Changing a nanobody against a cohesin domain-containing protein

The target is a cohesin domain-containing protein, and the binder is a nanobody of 113 residues.

Target sequence: MRPVRVTVTGVDVSAPIPIDQYLNPTNVGLGVDILTGTATYTVEHTFDDVFDENFNPATATWFPHPTLQGQVADADGNYAFPPTAVRLNVTVSSGGDVRLNLIQAGAID

Starting design: QVQLQESGGGLVQPGGSLRLSCAASGTIIELYPMGWYRQAPGKERELVASIGYTGRTNYAESVEGRFTISRDNVKNTLYLQMNSLKPEDTAMYYCRDLNDDSWGQGTQVTVSS

All structures and outcomes here are computed, so effects on binding are informed guesses rather than measurements. Numbering runs sequentially along each chain, not by an antibody scheme.

The starting design spans a target strand and the loop that follows it. In the binder's CDR1, Pro33 rests on strand residues Thr7 and Thr9, and Leu31 on the loop's Ala15. In CDR2, Tyr53, Thr54 and Arg56 hold the target loop from Val11 to Pro16. In CDR3, Leu98 and Asn99 meet the strand between Arg5 and Thr9.

Problem. A candidate makes G52S and T54A in CDR2. Gly52 grazes the target's Asp12, while Thr54 rests against it and hydrogen bonds to it. How does it fare?

Solution. It comes out far behind in the prediction, with no reliable placement on the target. Alanine lacks the hydroxyl suited to Asp12, and serine may crowd the loop; either could be responsible.

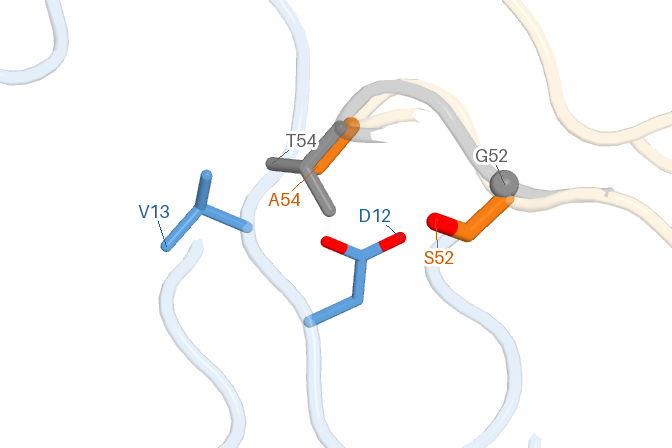
T54A and G52S near target Asp12 and Val13, overlaid on the earlier pose, with old side chains gray, new ones orange and target residues blue. These views use one predicted model apiece and draw its polar contacts as dashes; a bond that most other predictions lack is treated as absent in the text.

Problem. What follows from I29V in CDR1 and D100W in CDR3? Ile29 has no lasting target contact, and Asp100 only brushes the target's Arg5.

Solution. The candidate falls far behind, and its position is uncertain. Such slight contacts do not explain the loss.

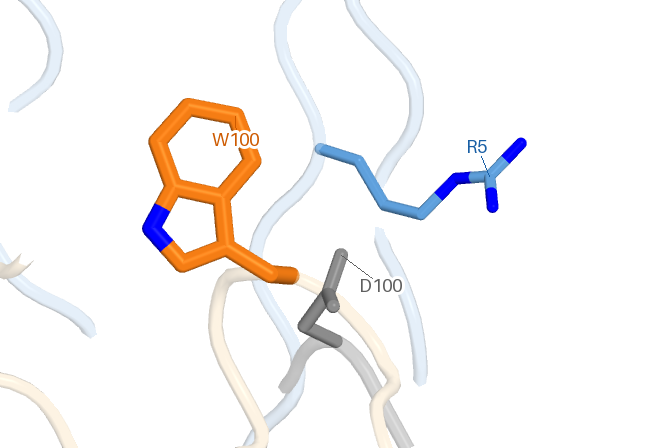
D100W beside target Arg5.

Problem. G52L enlarges the glycine beside the target's Asp12, and L98D replaces the leucine resting on its Thr9. What is the result?

Solution. The prediction puts the pair far behind and cannot settle on a pose. Leucine may not fit at 52, and aspartate exchanges a nonpolar contact for charge near the target's acidic Asp97.

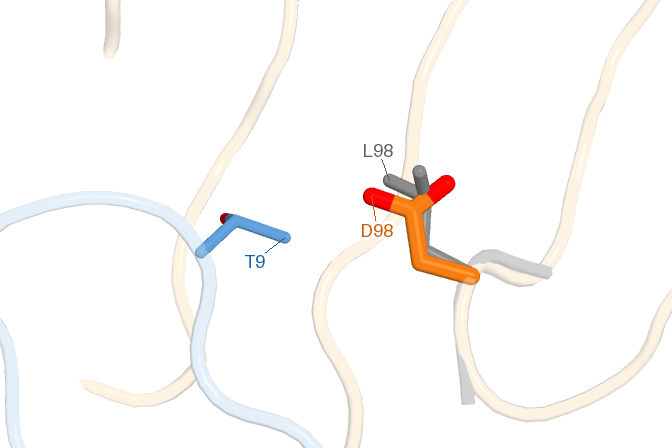
L98D and target Thr9, overlaid on the earlier pose.

Problem. Now T54A comes with R56L. Thr54 bonds to the target's Asp12, while Arg56 leans on Val11 and hydrogen bonds to its backbone. How do they compare with the start?

Solution. They come out far behind, without a dependable pose. Neither new side chain can hydrogen bond, which probably weakens the hold on the target loop.

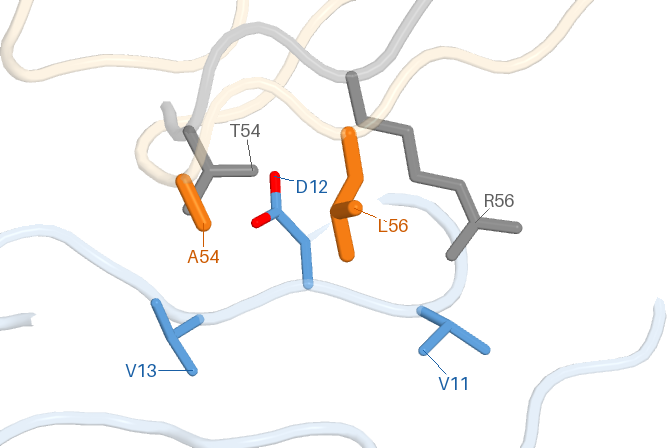
R56L and T54A with target Val11, Asp12 and Val13.

Problem. Consider I28L and L98Y. Ile28 in CDR1 makes no regular target contact, and Leu98 lies against the target's Thr9. What happens?

Solution. The candidate comes out ahead in the prediction and becomes the best design so far. Tyr98 keeps Thr9 and reaches the target's Asp97, which also gains a salt bridge from the binder's Arg96. Leu28 stays off the target, so the broader aromatic side chain is the likelier cause, though it is not tested alone.

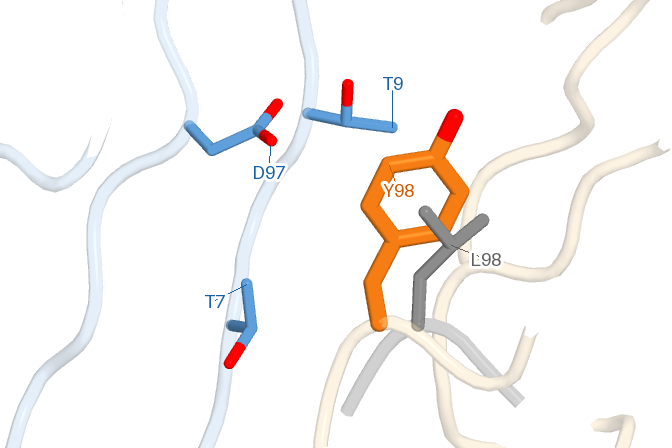
L98Y with target Thr7, Thr9 and Asp97.

Problem. T54N alters the partner of the target's Asp12, and Y98Q replaces the ring over Thr9 and Asp97. Where does this candidate land?

Solution. It lands far behind, with no trustworthy pose. Both amides can hydrogen bond, but they may not reproduce threonine's geometry or tyrosine's flat surface.

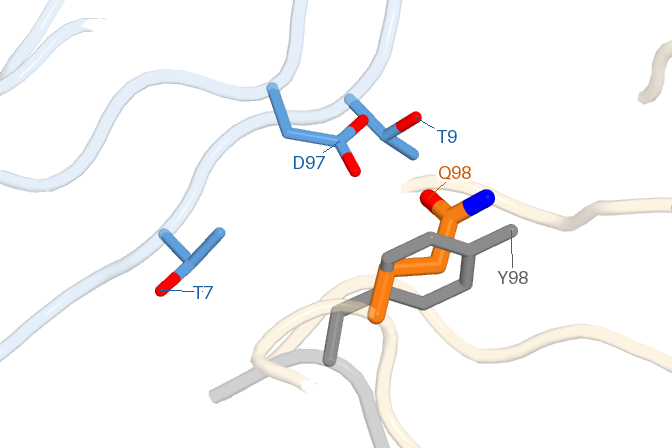
Y98Q near target Thr7, Thr9 and Asp97, overlaid on the earlier pose.

Problem. L28D and I29V change neighboring CDR1 residues, neither in consistent contact with the target. What is the effect?

Solution. The prediction places this candidate ahead, and both changes are kept. The new residues also stay clear of the target, so contacts do not explain the gain. I29V, earlier part of a large loss, is evidently tolerated here.

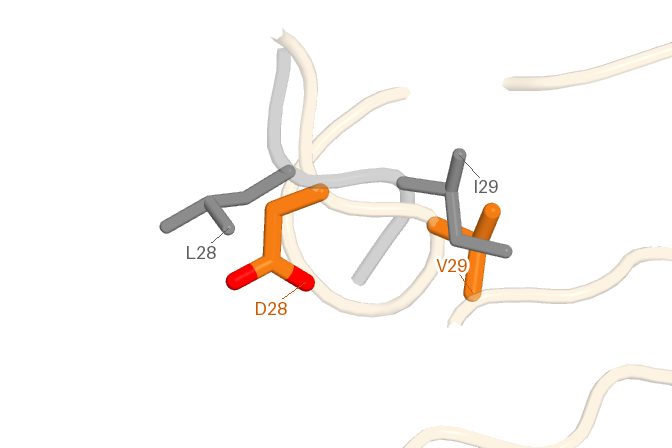
L28D and I29V, with no target residue near enough to draw.

Problem. Tyr53 lies along the target's Val13 to Pro16 and bonds through its backbone to Asp12. Tyr98 covers Thr9 and Asp97, with a backbone bond to the target's Arg99. What do Y53F and Y98L do?

Solution. They leave the candidate far behind. Phe53 keeps the old contacts and adds Pro57. Leu98 keeps Thr9 and Arg99 and gains a backbone bond to Thr7, but loses Asp97. That loss fits the earlier advantage of tyrosine at 98, although the missing hydroxyl at 53 may also matter.

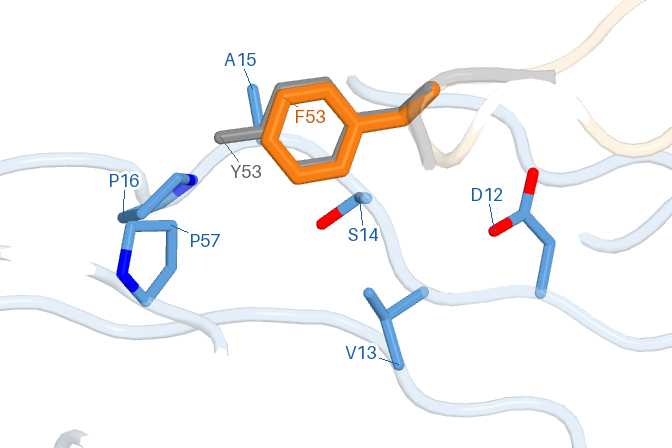
Y53F with target Asp12 through Pro16 and Pro57.

Problem. Y53K replaces the ring along the target loop. N99T replaces a CDR3 residue that lies along the target's Arg5 to Thr7, hydrogen bonding to Arg5 and Thr7. How does the pair do?

Solution. It trails far behind and has no clear placement. Lysine probably covers the largely nonpolar loop poorly, and threonine may be too short for asparagine's bonds.

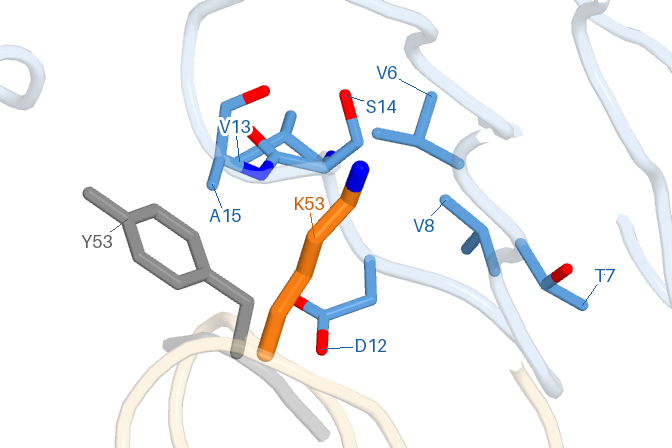
Y53K overlaid on the earlier pose, with target Val6 to Val8 and Asp12 to Ala15.

Problem. R56S shortens the residue that leans on and bonds to the target's Val11. D100W enlarges one that now lacks any regular target contact. What results?

Solution. This candidate comes out ahead and is the new best design so far. Ser56 gives up the packing but keeps the bond to Val11's backbone, and Trp100 rests against the target's Met1. That nonpolar contact may help, but the changes are not separated, and D100W's earlier showing suggests that context matters.

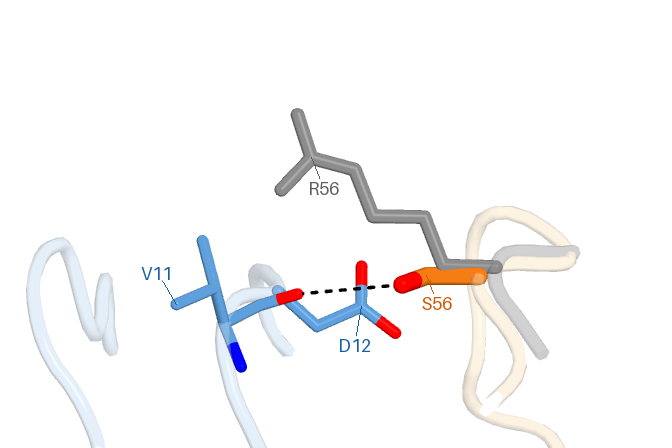
R56S with target Val11 and Asp12.

Problem. Thr54 bonds to the target's Asp12 through both backbone and side chain, and Asp101 in CDR3 forms a salt bridge with the target's Arg99. What about T54H with D101Y?

Solution. The candidate drops far behind, its pose unresolved. Tyrosine cannot supply the charge pair, and histidine may be too bulky beside Asp12.

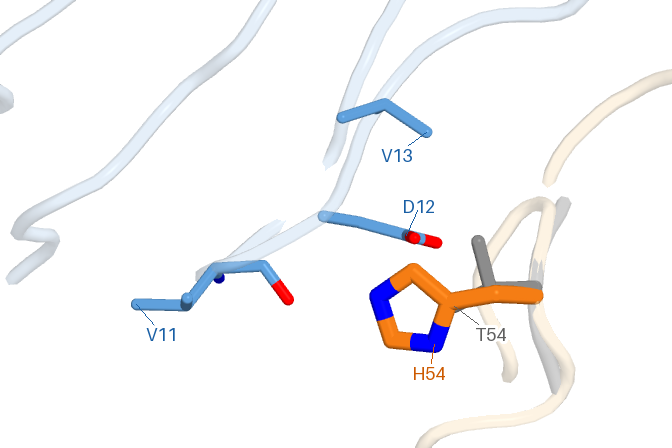
T54H near target Val11, Asp12 and Val13, overlaid on the earlier pose.

Problem. D101Y, at the salt bridge to the target's Arg99, now accompanies Y53H, at the ring along Val13 to Pro16. How does this pairing fare?

Solution. It too is far behind, with no firm placement. The lost charge is a shared suspect, though the smaller, more polar histidine may also suit the loop poorly.

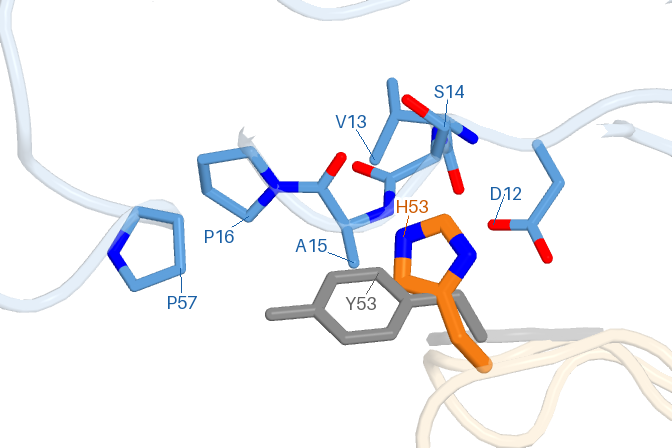
Y53H overlaid on the earlier pose, with target Asp12 through Pro16 and Pro57.

Problem. G52Q and T54R put long side chains where glycine skims the target's Asp12 and threonine bonds to it. What does the prediction say?

Solution. It puts them far behind and finds no convincing pose. Arginine could in principle pair with aspartate, but space here may matter more than charge.

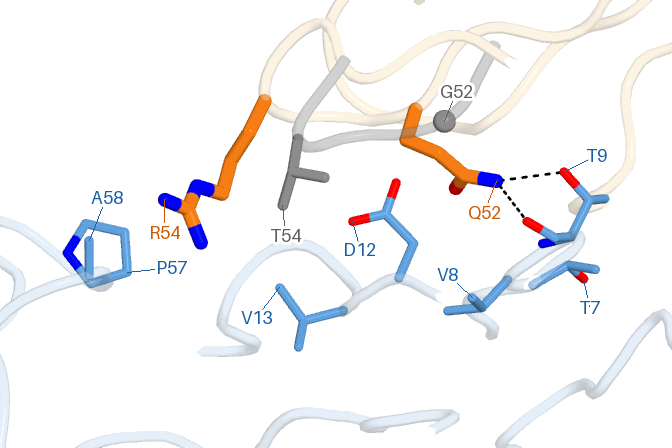
T54R and G52Q with target Thr7 to Thr9, Asp12, Val13, Pro57 and Ala58.

Problem. Take G52D and N58S in CDR2. Gly52 lightly touches the target's Asp12, and Asn58 brushes Thr9 and Gly10. What follows?

Solution. The candidate is far behind and cannot be placed reliably. Aspartate brings like charge near Asp12, but since neutral replacements also accompany losses, crowding or backbone strain is the more general guess.

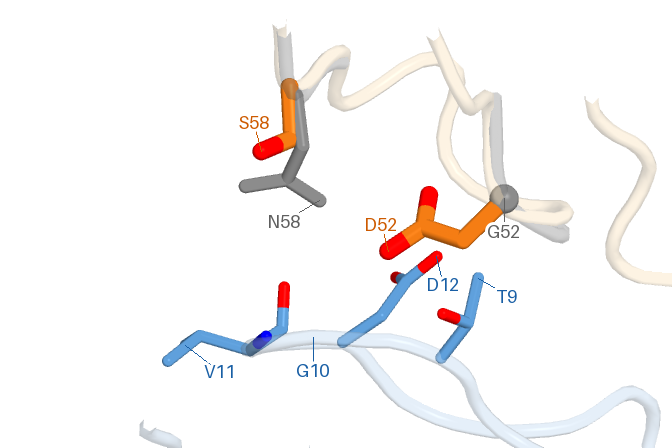
G52D and N58S with target Thr9 through Asp12, overlaid on the earlier pose.

Problem. P33A trims the proline on the target's Thr7 and Thr9, and Y98E replaces the tyrosine on Thr9 and Asp97. How does this compare?

Solution. It comes out far behind. Ala33 hardly reaches the threonines, and Glu98, while keeping Thr9 and the backbone bond to Arg99, sits close to the like-charged Asp97. Thinner packing and repulsion probably outweigh new contacts from Tyr53 to the target's Pro57 and from Ser56 to its Asp12.

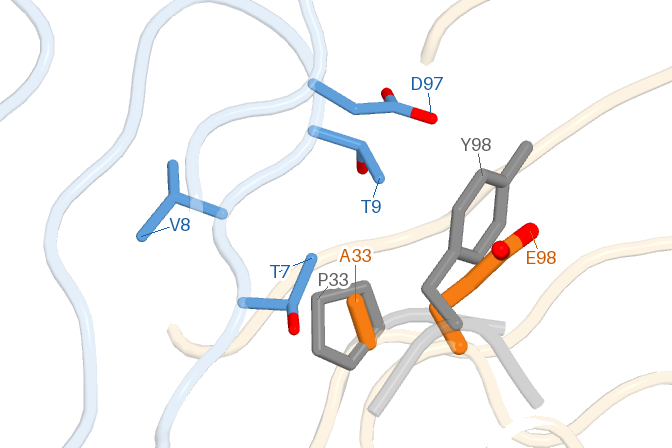
Y98E and P33A with target Thr7, Val8, Thr9 and Asp97.

Problem. T54E changes the residue bonded to the target's Asp12, and Y98W enlarges the ring on Thr9 and Asp97. What is the outcome?

Solution. The prediction leaves it far behind, with no settled pose. Glutamate may repel Asp12, so the result cannot show whether tryptophan alone would fit.

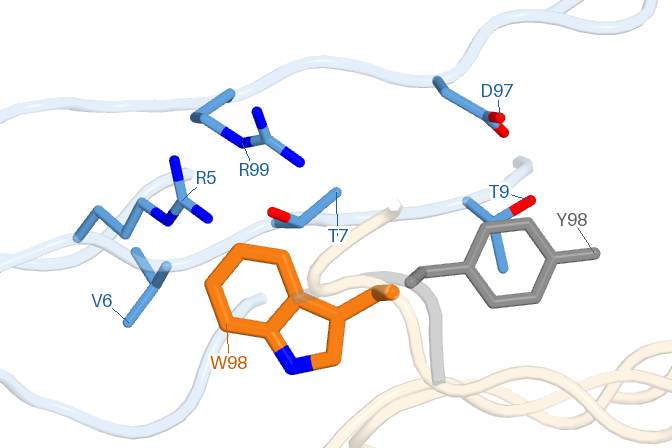
Y98W overlaid on the earlier pose, with target Arg5 to Thr7, Thr9, Asp97 and Arg99.

The overall best design carries I28D, I29V, R56S, L98Y and D100W. It comes out far ahead of the start in the prediction, and its interface is modelled with confidence.

Final design: QVQLQESGGGLVQPGGSLRLSCAASGTDVELYPMGWYRQAPGKERELVASIGYTGSTNYAESVEGRFTISRDNVKNTLYLQMNSLKPEDTAMYYCRDYNWDSWGQGTQVTVSS

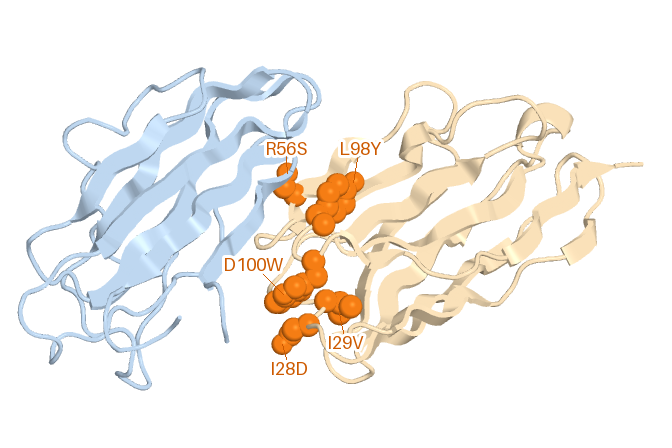
The final complex, with the target pale blue, the binder pale orange and side chains that differ from the start as orange spheres.

Against the target's loop, the predictions favor compact residues beside a broad ring: glycine at binder position 52, threonine at 54 for Asp12, and tyrosine at 53 along Val13 to Pro16. Serine at 56 suffices to bond to Val11, and Leu31 rests on Ala15.

Along the strands, they favor the binder's Pro33 over Thr7 and Thr9, Tyr98 over Thr9 and Asp97, and Asn99 bonding to Arg5 and Thr7. Opposite charges complete the interface, binder Arg96 with target Asp97 and binder Asp101 with target Arg99, while Trp100 adds contact with Met1.

The predictions argue against bulk at 52 or 54, acidic side chains near the target's Asp12 or Asp97, and giving up either tyrosine, Thr54's hydroxyl or Asp101's charge. Because every candidate pairs its changes, each preference remains an inference.